# Reshaping a minibinder against a Post-SET domain-containing protein

Picture a phenylalanine at the very end of a helix, its aromatic ring marking one edge of a long, largely hydrophobic surface. That surface belongs to our target, a Post-SET domain-containing protein from Actinomycetota, and we began with a 77-residue minibinder modelled against it.

The target sequence: MGAREERLGANEALFREVNEHVAEVAEQFIAGESPMEFSCECGDGACVEKIAMTVDEYEAVRAKATQFAVVPGHEVPDIERVVERHPNYLVIEKQDPDAEEVARETDPRT

The starting binder: QSPEEKFKRIFRKIFERFGVEEYADEFVRLIFENGSDDEEEAREFVRRFLEEHGLMSSPQFVHALEILINAFVKARQ

Backbone model:
């Protein structure tokens, strides 16, 4: 496992965990069509960007352990590909075996 | 579980995640006793609490709390 992939994965997993709490709250206490502020799930430890998504949009990303929601331009092209492009966020999928392993190991839904 | 109890649990988990769980009970008590229905006021409360206790050194922790405070305010509306 490369140190870079571990660091990126750790940052991504952290904010995926935060976003899971946002989604849990939104599903239980908020009308399901209201956009919520989620955190960008990129691997940059300095990123503090927010993404407006509905809970349904976020749940679609969470359906796969190797997919993350990021601000446009925050993707890391050598280890991930863009699978959906929206005006305010991208859905990226990990393509590198080490990055995939970290994403699956840290998936809160497994 | 009431919305308030869910958020108290979530905030405690985030404090534990960042290794500052000793401040969690005070934060939870104060945010629910003095909390605002306004996102900006709630975020300012969070920042003042963190500054008062010397907890501003982790931008990720500050960001995580601000994300969760926004969700908390919205859930009360």
């Amino acid at each position: 496992m490369g140190a870079r992939e571990e660091r990126l994965g750790a940052n991504e997993a952290l904010f995926r965990e935060v976003n899971e709490h946002v989604a849990e709250v939104a599903e239980q206490f908020i009308a399901g069509e209201s956009p919520m502020e989620f955190s960008c799930e990129c691997g940059d430890g300095a990123c503090v960007e927010k993404i407006a998504m509905t809970v349904d949009e976020y749940e679609a990303v969470r359906a796969k352990a190797t997919q993350f929601a990021v601000v446009p331009g925050h993707e890391v092209p050598d280890i991930e590909r863009v699978v959906e492009r929206h005006p305010n966020y991208l859905v990226i999928e990990k393509q590198d075996p080490d990055a995939e392993e970290v994403a699956r190991e840290t998936d809160p839904r497994t | 579980q009431s919305p308030e109890e869910k958020f108290k649990r979530i905030f405690r988990k985030i404090f534990e995640r960042f290794g500052v769980e000793e401040y969690a009970d005070e934060f939870v008590r104060l945010i629910f006793e003095n909390g605002s229905d306004d996102e900006e006021e709630a975020r300012e409360f969070v920042r003042r609490f963190l500054e008062e206790h010397g907890l501003m050194s982790s931008p990720q922790f500050v960001h995580a709390l601000e994300i969760l405070i926004n969700a908390f305010v919205k859930a009360r509306q």

All structures and binding effects here were computed, and none was measured.

The phenylalanine was target Phe29. The binder's first helix ran from that ring past target Val25 and His21 to Leu14. Its fourth helix covered target Phe15 and Val18 and reached the strands carrying Ser39 and Lys50. Each mutant was built on the best binder so far, the baseline, and compared with it.

## Lys13Arg/Lys74Arg

All told, the Lys13Arg/Lys74Arg mutant was predicted to bind the target no differently. In the first helix, Lys13 had only grazed target His21, whereas arginine formed a salt bridge with target Glu17. In the fourth, Arg74 kept the lysine's contact with target Met36, added Ile30 and hydrogen-bonded to the Pro35 backbone. These extra contacts brought no net gain, and both lysines stayed.

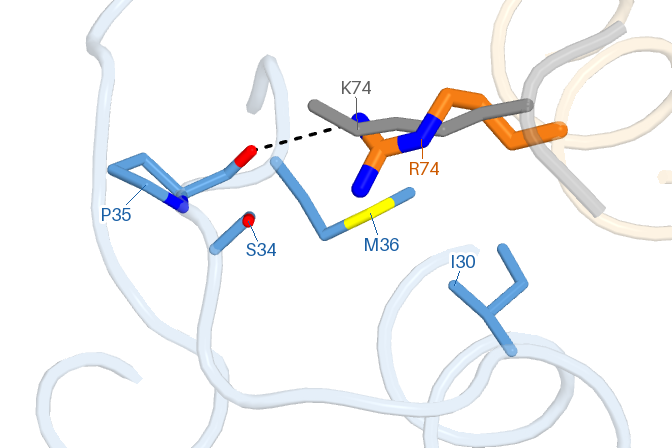
Lys74Arg beside target Ile30, Ser34, Pro35 and Met36, with the old side chain in gray, the new one in orange and the target's residues in blue. In every panel, a dashed line is a polar contact in that particular model; the text counts only contacts that most of the models share.

## Asn70Gln/Ala71Phe

The Asn70Gln/Ala71Phe mutant's engagement with the target likely remained steady, according to the model. Asn70 had hydrogen-bonded to target Glu37; glutamine bonded to that residue's backbone and touched Met36. Next door in the fourth helix, Ala71 had made only glancing contacts, while phenylalanine settled among target Val22, Ala26, Ile30, Met36 and Phe38. However, binder Arg9 lost its salt bridge to target Glu24, so gains and losses may have cancelled. The baseline stood.

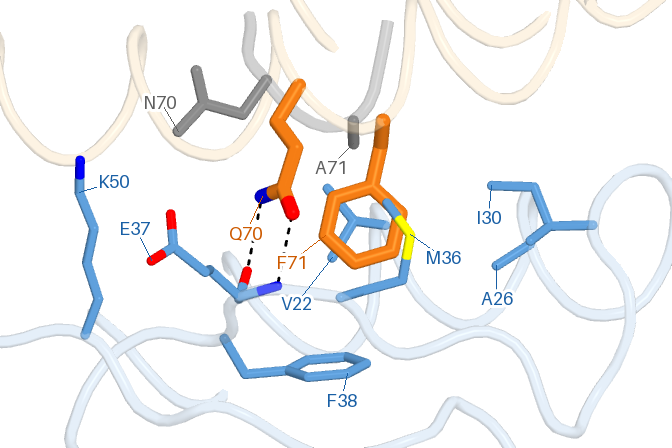
Asn70Gln and Ala71Phe with target Val22, Ala26, Ile30, Met36, Glu37 and Phe38.

## Pro3Leu/His63Arg

In terms of predicted binding, Pro3Leu/His63Arg was an improvement over the baseline. At the start of the first helix, leucine lay against target Phe29, as proline had. In the fourth helix, His63 had rested on target Phe15 and Val48, hydrogen-bonding to Ser39 and the Val48 backbone. Arginine kept the nonpolar contacts and the Ser39 bond, but made its backbone bonds to Cys40 and Cys47 instead.

Arginine has a long aliphatic stem and a tip rich in hydrogen-bond donors, which plausibly suited a hydrophobic patch bordered by backbone carbonyls. The two replacements shared the credit, and this mutant became the baseline.

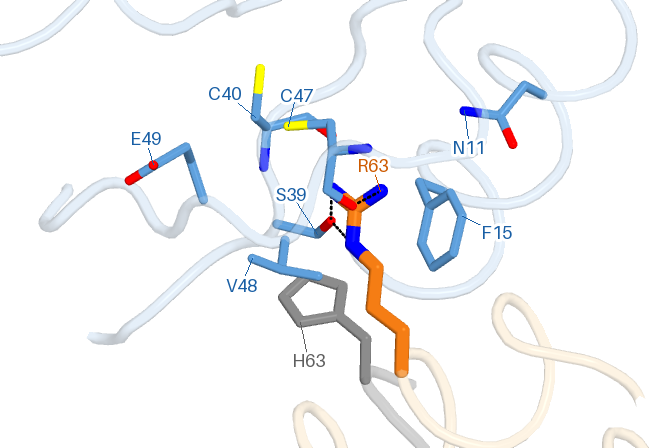
His63Arg among target Phe15, Ser39, Cys40, Cys47 and Val48.

## Leu3His/Ala71Ser

Modeling suggested that, upon Leu3His/Ala71Ser, the binder lost a great deal of affinity. Histidine still met target Phe29, although binder Lys6 slipped off that ring. Ala71, which in this baseline sat against target Val22, became a serine that hardly reached it. Both replacements put polar groups beside hydrophobic ones, a likely cost, but their shares could not be separated. Neither was kept.

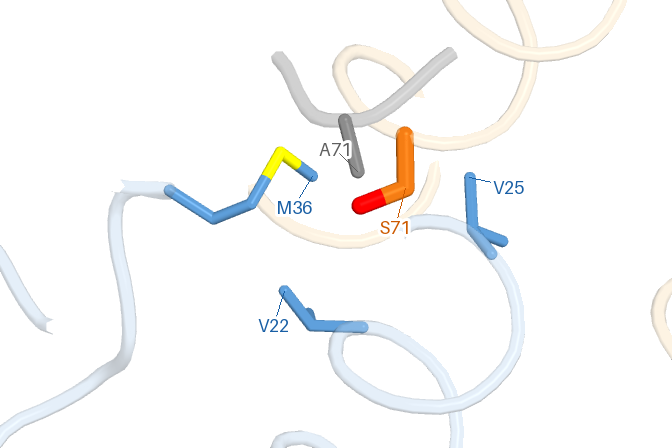
Ala71Ser near target Val22, Val25 and Met36.

## Ile67Met

All told, Ile67Met was expected to leave binding about the same. From the fourth helix, isoleucine had touched target Val18, Ser39 and Lys50, and the longer, flexible methionine added Glu37 and Phe38. Around it, binder Asn70 lost its hydrogen bond to target Glu37, and binder Arg63 traded target Ser39 for the Glu49 backbone. Either hydrophobic side chain seemed acceptable, and isoleucine remained.

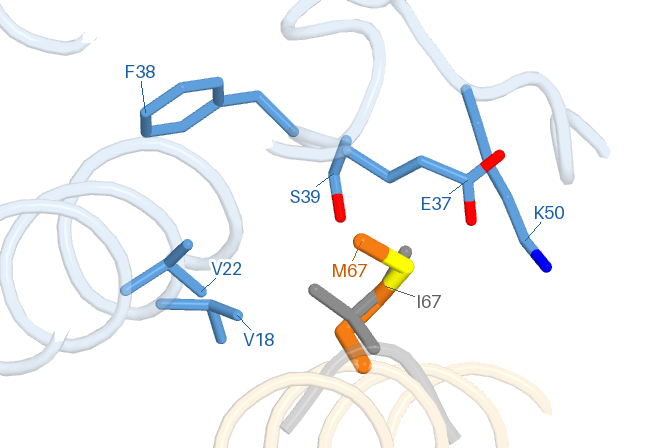
Ile67Met with target Val18, Glu37, Phe38, Ser39 and Lys50.

## Arg63Ala

The Arg63Ala mutant's modelled engagement with the target faded. Alanine still touched target Phe15 and Val48, but lost the arginine's hydrogen bonds to Ser39 and the backbone of Cys40 and Cys47. Because this replacement came alone, it tied the loss to position 63 and suggested that the arginine's polar tip mattered. Arginine stayed.

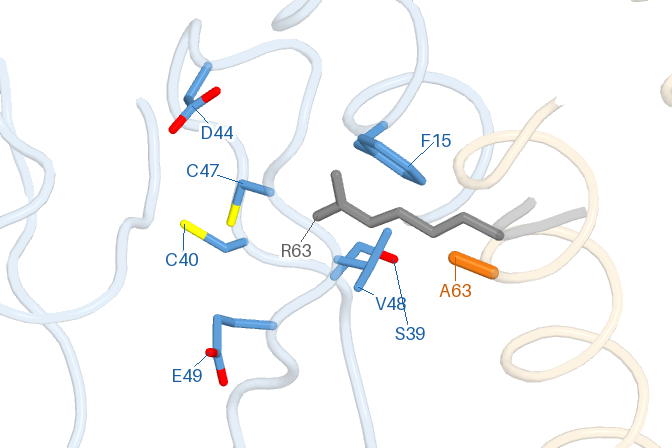
Arg63Ala facing target Phe15, Ser39, Cys40, Cys47 and Val48.

## Ser2Trp

For predicted binding, Ser2Trp was a large step backward from the baseline. Ser2, in the loop before the first helix, had only brushed target Phe29. Tryptophan pressed against the ring, while binder Lys6 lost its hydrogen bond to target Gln28. Those contacts hardly explained so large a drop. Serine often caps the start of a helix, so losing a cap was one possibility. The mutant was discarded.

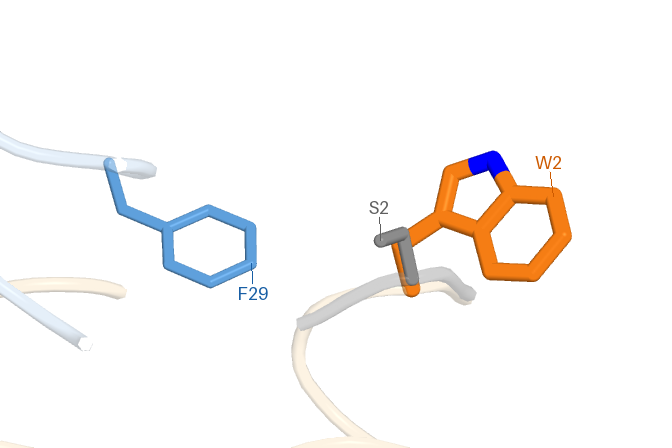
Ser2Trp next to target Phe29.

## Arg63Leu

Modeling suggested that Arg63Leu cost the binder affinity. Leucine covered target Phe15 and Val48 and reached Lys50, but it could make none of the arginine's side-chain hydrogen bonds. Binder Leu68 also lost contact with target Val18. Hydrophobic bulk apparently could not stand in for the bonds to the target backbone, and the baseline was unchanged.

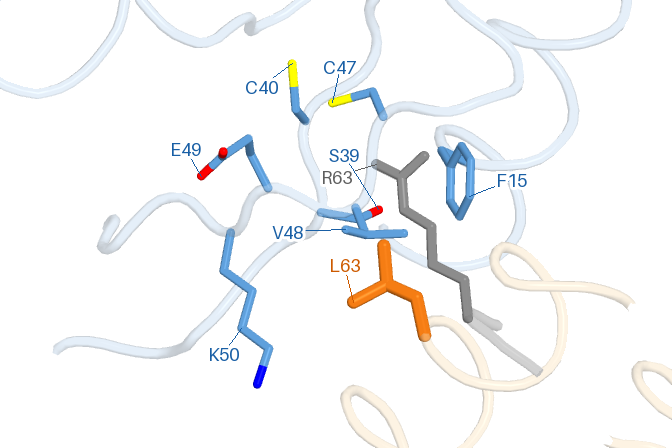
Arg63Leu with target Phe15, Cys40, Cys47, Val48 and Lys50.

## Phe7Met/Arg63Glu

Overall, the Phe7Met/Arg63Glu mutant was computed to bind more weakly. In the first helix, methionine took over the phenylalanine's contact with target Val25. Glu63 kept the hydrogen bond to target Ser39 and formed a salt bridge with Lys50, but gave up the backbone bonds to Cys40 and Cys47. This pair alone could not tell us which replacement was responsible, and neither went forward.

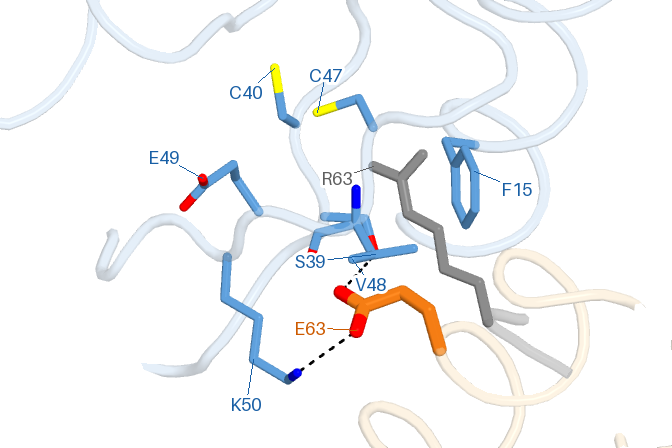
Arg63Glu, from the double mutant, with target Ser39, Cys40, Cys47 and Lys50.

## Arg63Glu

With Arg63Glu alone, engagement with the target likely weakened, in the model's estimate. Glutamate again bonded to target Ser39 and paired with Lys50, and binder Glu66 formed a salt bridge to that lysine too. Yet a carboxylate cannot donate hydrogen bonds to backbone carbonyls. Alanine, leucine and glutamate had all lost the bonds to target Cys40 and Cys47, making those the likeliest source of arginine's advantage. We kept Arg63.

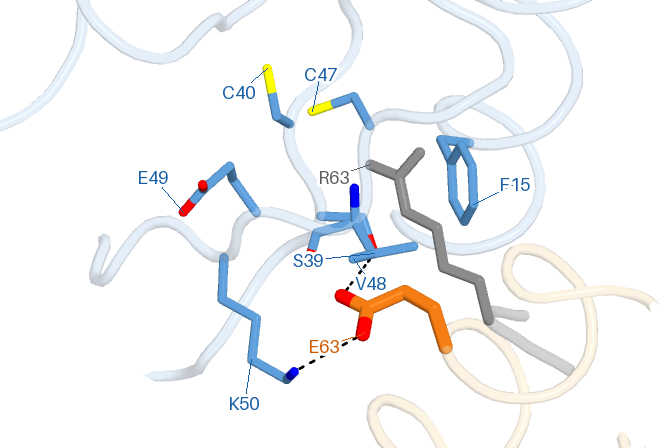
Arg63Glu among target Phe15, Ser39, Cys40, Cys47, Val48 and Lys50.

## Glu39Arg

In terms of computed binding, Glu39Arg was neither a gain nor a loss. Binder Glu39, in the third helix, had sat near target Glu37, two negative charges together. Arginine turned that encounter into a salt bridge. Perhaps water screened the charges enough that their sign mattered little. The replacement was not adopted.

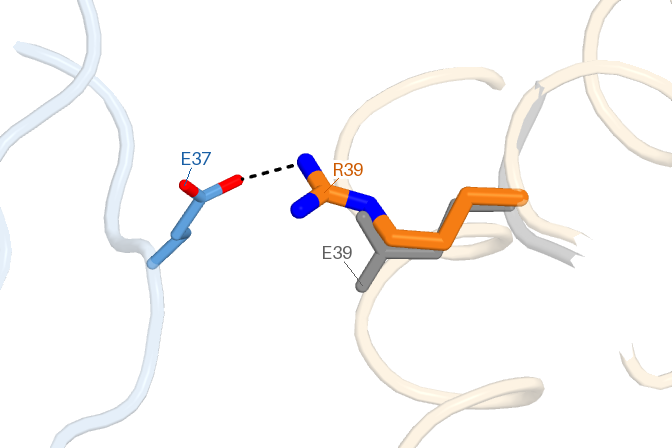
Glu39Arg in the binder opposite target Glu37.

## Ser2Ile

Modeling indicated that, upon Ser2Ile, the binder lost affinity. Like tryptophan, isoleucine made fuller contact with target Phe29 than serine had, and this time no other contact was lost. The interface therefore offered no explanation. Both results were compatible with a role for serine in starting the binder's own helix, and it stayed.

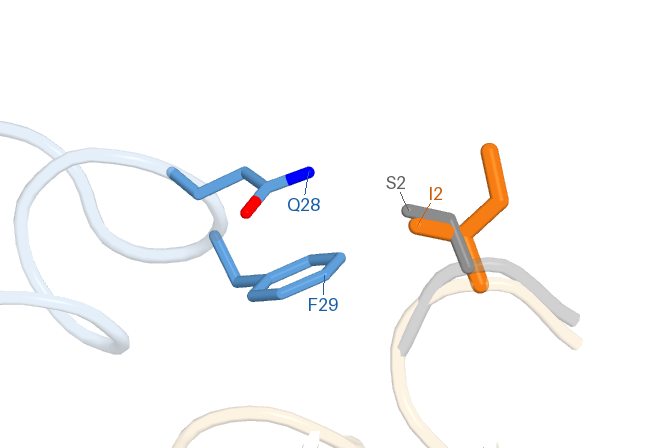
Ser2Ile beside target Gln28 and Phe29.

## Ala71Lys

All told, the Ala71Lys mutant was predicted to bind far more weakly. Lysine kept the alanine's contact with target Val22 and added a hydrogen bond to the Glu37 backbone. Further along the helix, binder Arg63 lost its bonds to target Ser39 and the Cys40 backbone.

Phenylalanine had been tolerated here in a double mutant, so size alone seemed an unlikely cause. More plausibly, a charge fitted poorly in these hydrophobic surroundings, which would also agree with the poor showing of the mutant carrying serine here. Alanine remained.

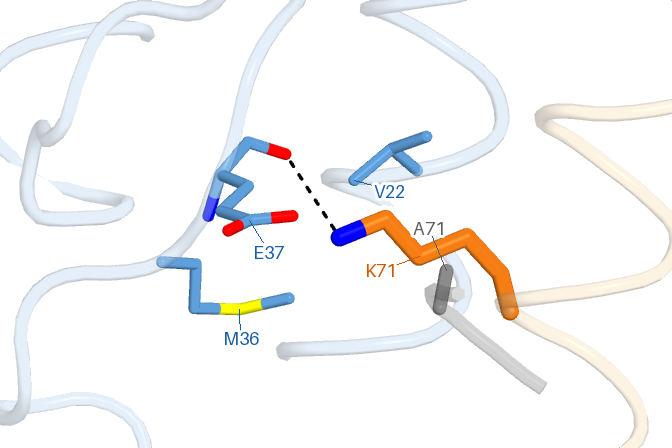
Ala71Lys with target Val22, Met36 and Glu37.

## Lys6Gln/Ala75Gln

The Lys6Gln/Ala75Gln mutant's predicted engagement held roughly steady. In the first helix, Lys6 had lain against target Glu24 and Phe29, with a salt bridge to Glu24 and a hydrogen bond to Gln28. Glutamine kept only the hydrogen bond. Meanwhile Gln75, near the end of the fourth helix, leaned on target Phe29, which alanine had scarcely reached. Either the changes offset each other or the salt bridge was worth little. The baseline stood.

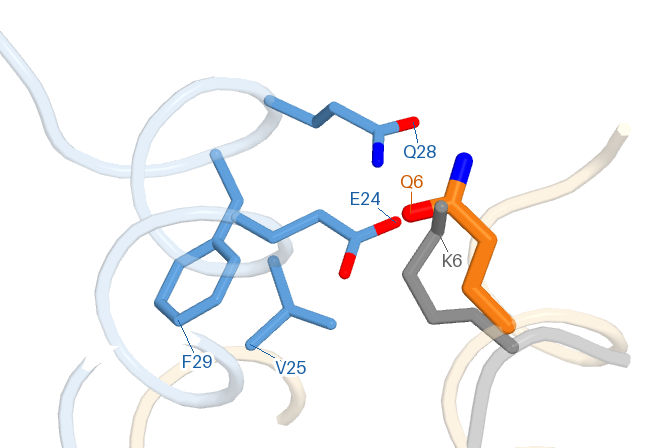
Lys6Gln near target Glu24, Val25, Gln28 and Phe29.

## Ile10Leu/Lys74Asn

For expected binding, Ile10Leu/Lys74Asn was a step backward. In the first helix, Leu10 met target His21 just as isoleucine had. In this baseline, Lys74 lay across target Ile30 and Met36 and hydrogen-bonded to the Pro35 backbone; the shorter asparagine lost the bond and only skimmed the two side chains. Lost reach was a reasonable suspect, although the leucine could have contributed. Both replacements were dropped.

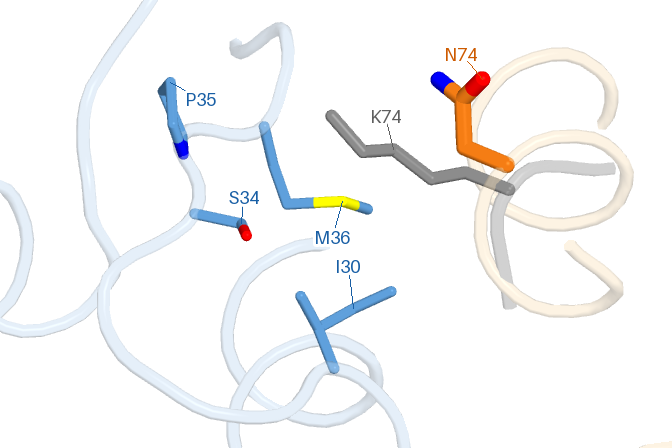
Lys74Asn with target Ile30, Ser34, Pro35 and Met36.

## Arg17Gln/Ala64Ile

Modeling suggested that the binder lost affinity upon Arg17Gln/Ala64Ile. Binder Arg17, in the first helix, had rested on target Leu14 and formed a salt bridge with target Glu17. Glutamine offered only a hydrogen bond to that glutamate, though binder Lys13 picked up a salt bridge to it. In the fourth helix, Ile64 contacted target Leu14, Phe15 and Val18, where alanine had made little contact, but binder Ala71 came away from target Val22. The lost arginine or crowding by isoleucine could each have been responsible, and neither replacement was retained.

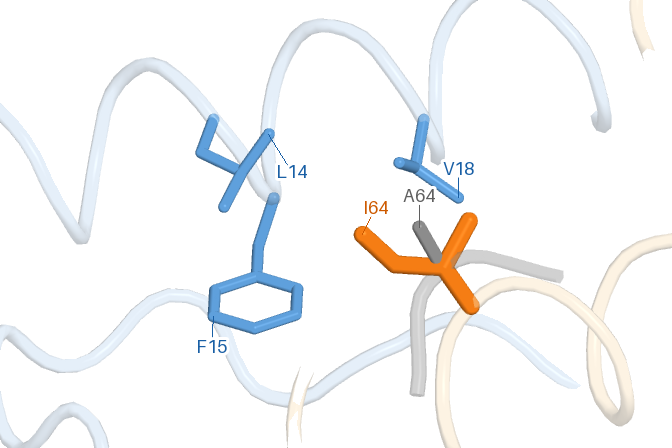
Ala64Ile against target Leu14, Phe15 and Val18.

## Lys6Leu

All told, the Lys6Leu mutant was predicted to bind the target more strongly. Leucine gave up the lysine's salt bridge to target Glu24 and its hydrogen bond to Gln28, but stayed against Glu24 and Phe29 and added Val25. Binder Gln1 took up a hydrogen bond to target Gln28.

Glutamine here had also lost the salt bridge, without covering Val25, and that double mutant had gained nothing. The benefit therefore probably came from burying hydrophobic surface. This mutant became the baseline.

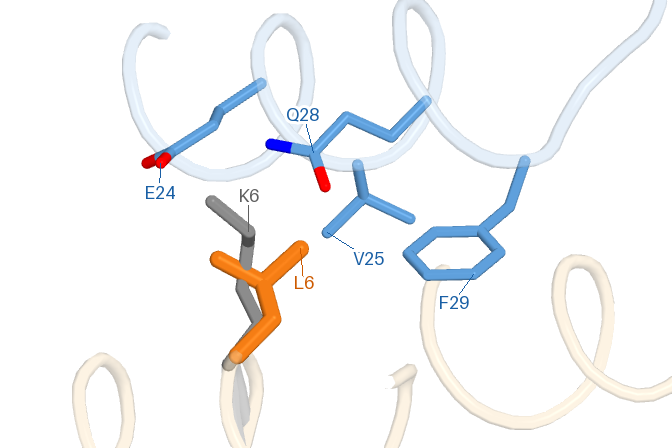
Lys6Leu with target Glu24, Val25, Gln28 and Phe29.

## What this target wants

The best design carried Pro3Leu/Lys6Leu/His63Arg. It was predicted to bind far better than the starting binder, and its interface was modelled with confidence.

Its sequence: QSLEELFKRIFRKIFERFGVEEYADEFVRLIFENGSDDEEEAREFVRRFLEEHGLMSSPQFVRALEILINAFVKARQ

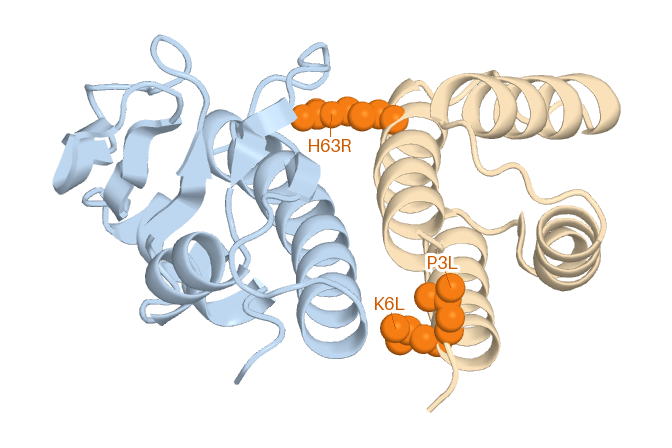
The whole final complex, with the target in pale blue, the binder in pale orange and the side chains that differ from the start as orange spheres.

The predictions favored a hydrophobic face on the binder's first helix: Leu3 and Leu6 at target Phe29, Leu6 and Phe7 at Val25, and Ile10 and Ile14 at His21. Of these, only Leu6 was shown to help on its own. Binder Arg9 and Arg17 flanked that face with salt bridges to target Glu24 and Glu17.

On the fourth helix, they favored arginine at position 63, lying across target Phe15 and Val48 and donating hydrogen bonds to the nearby backbone. Position 67 accepted isoleucine or methionine against target Val18. Position 71 appeared to need a nonpolar side chain, and position 74 a long one, lysine or arginine, that could reach target Ile30 and Met36.

They argued against bulky hydrophobic residues in place of binder Ser2, lysine and possibly serine at position 71, and alanine, leucine or glutamate at position 63. New salt bridges did not improve predicted binding in any mutant that gained them. What the predictions favored was nonpolar cover for the target's helix, together with an arginine that could reach its backbone around Cys40 and Cys47.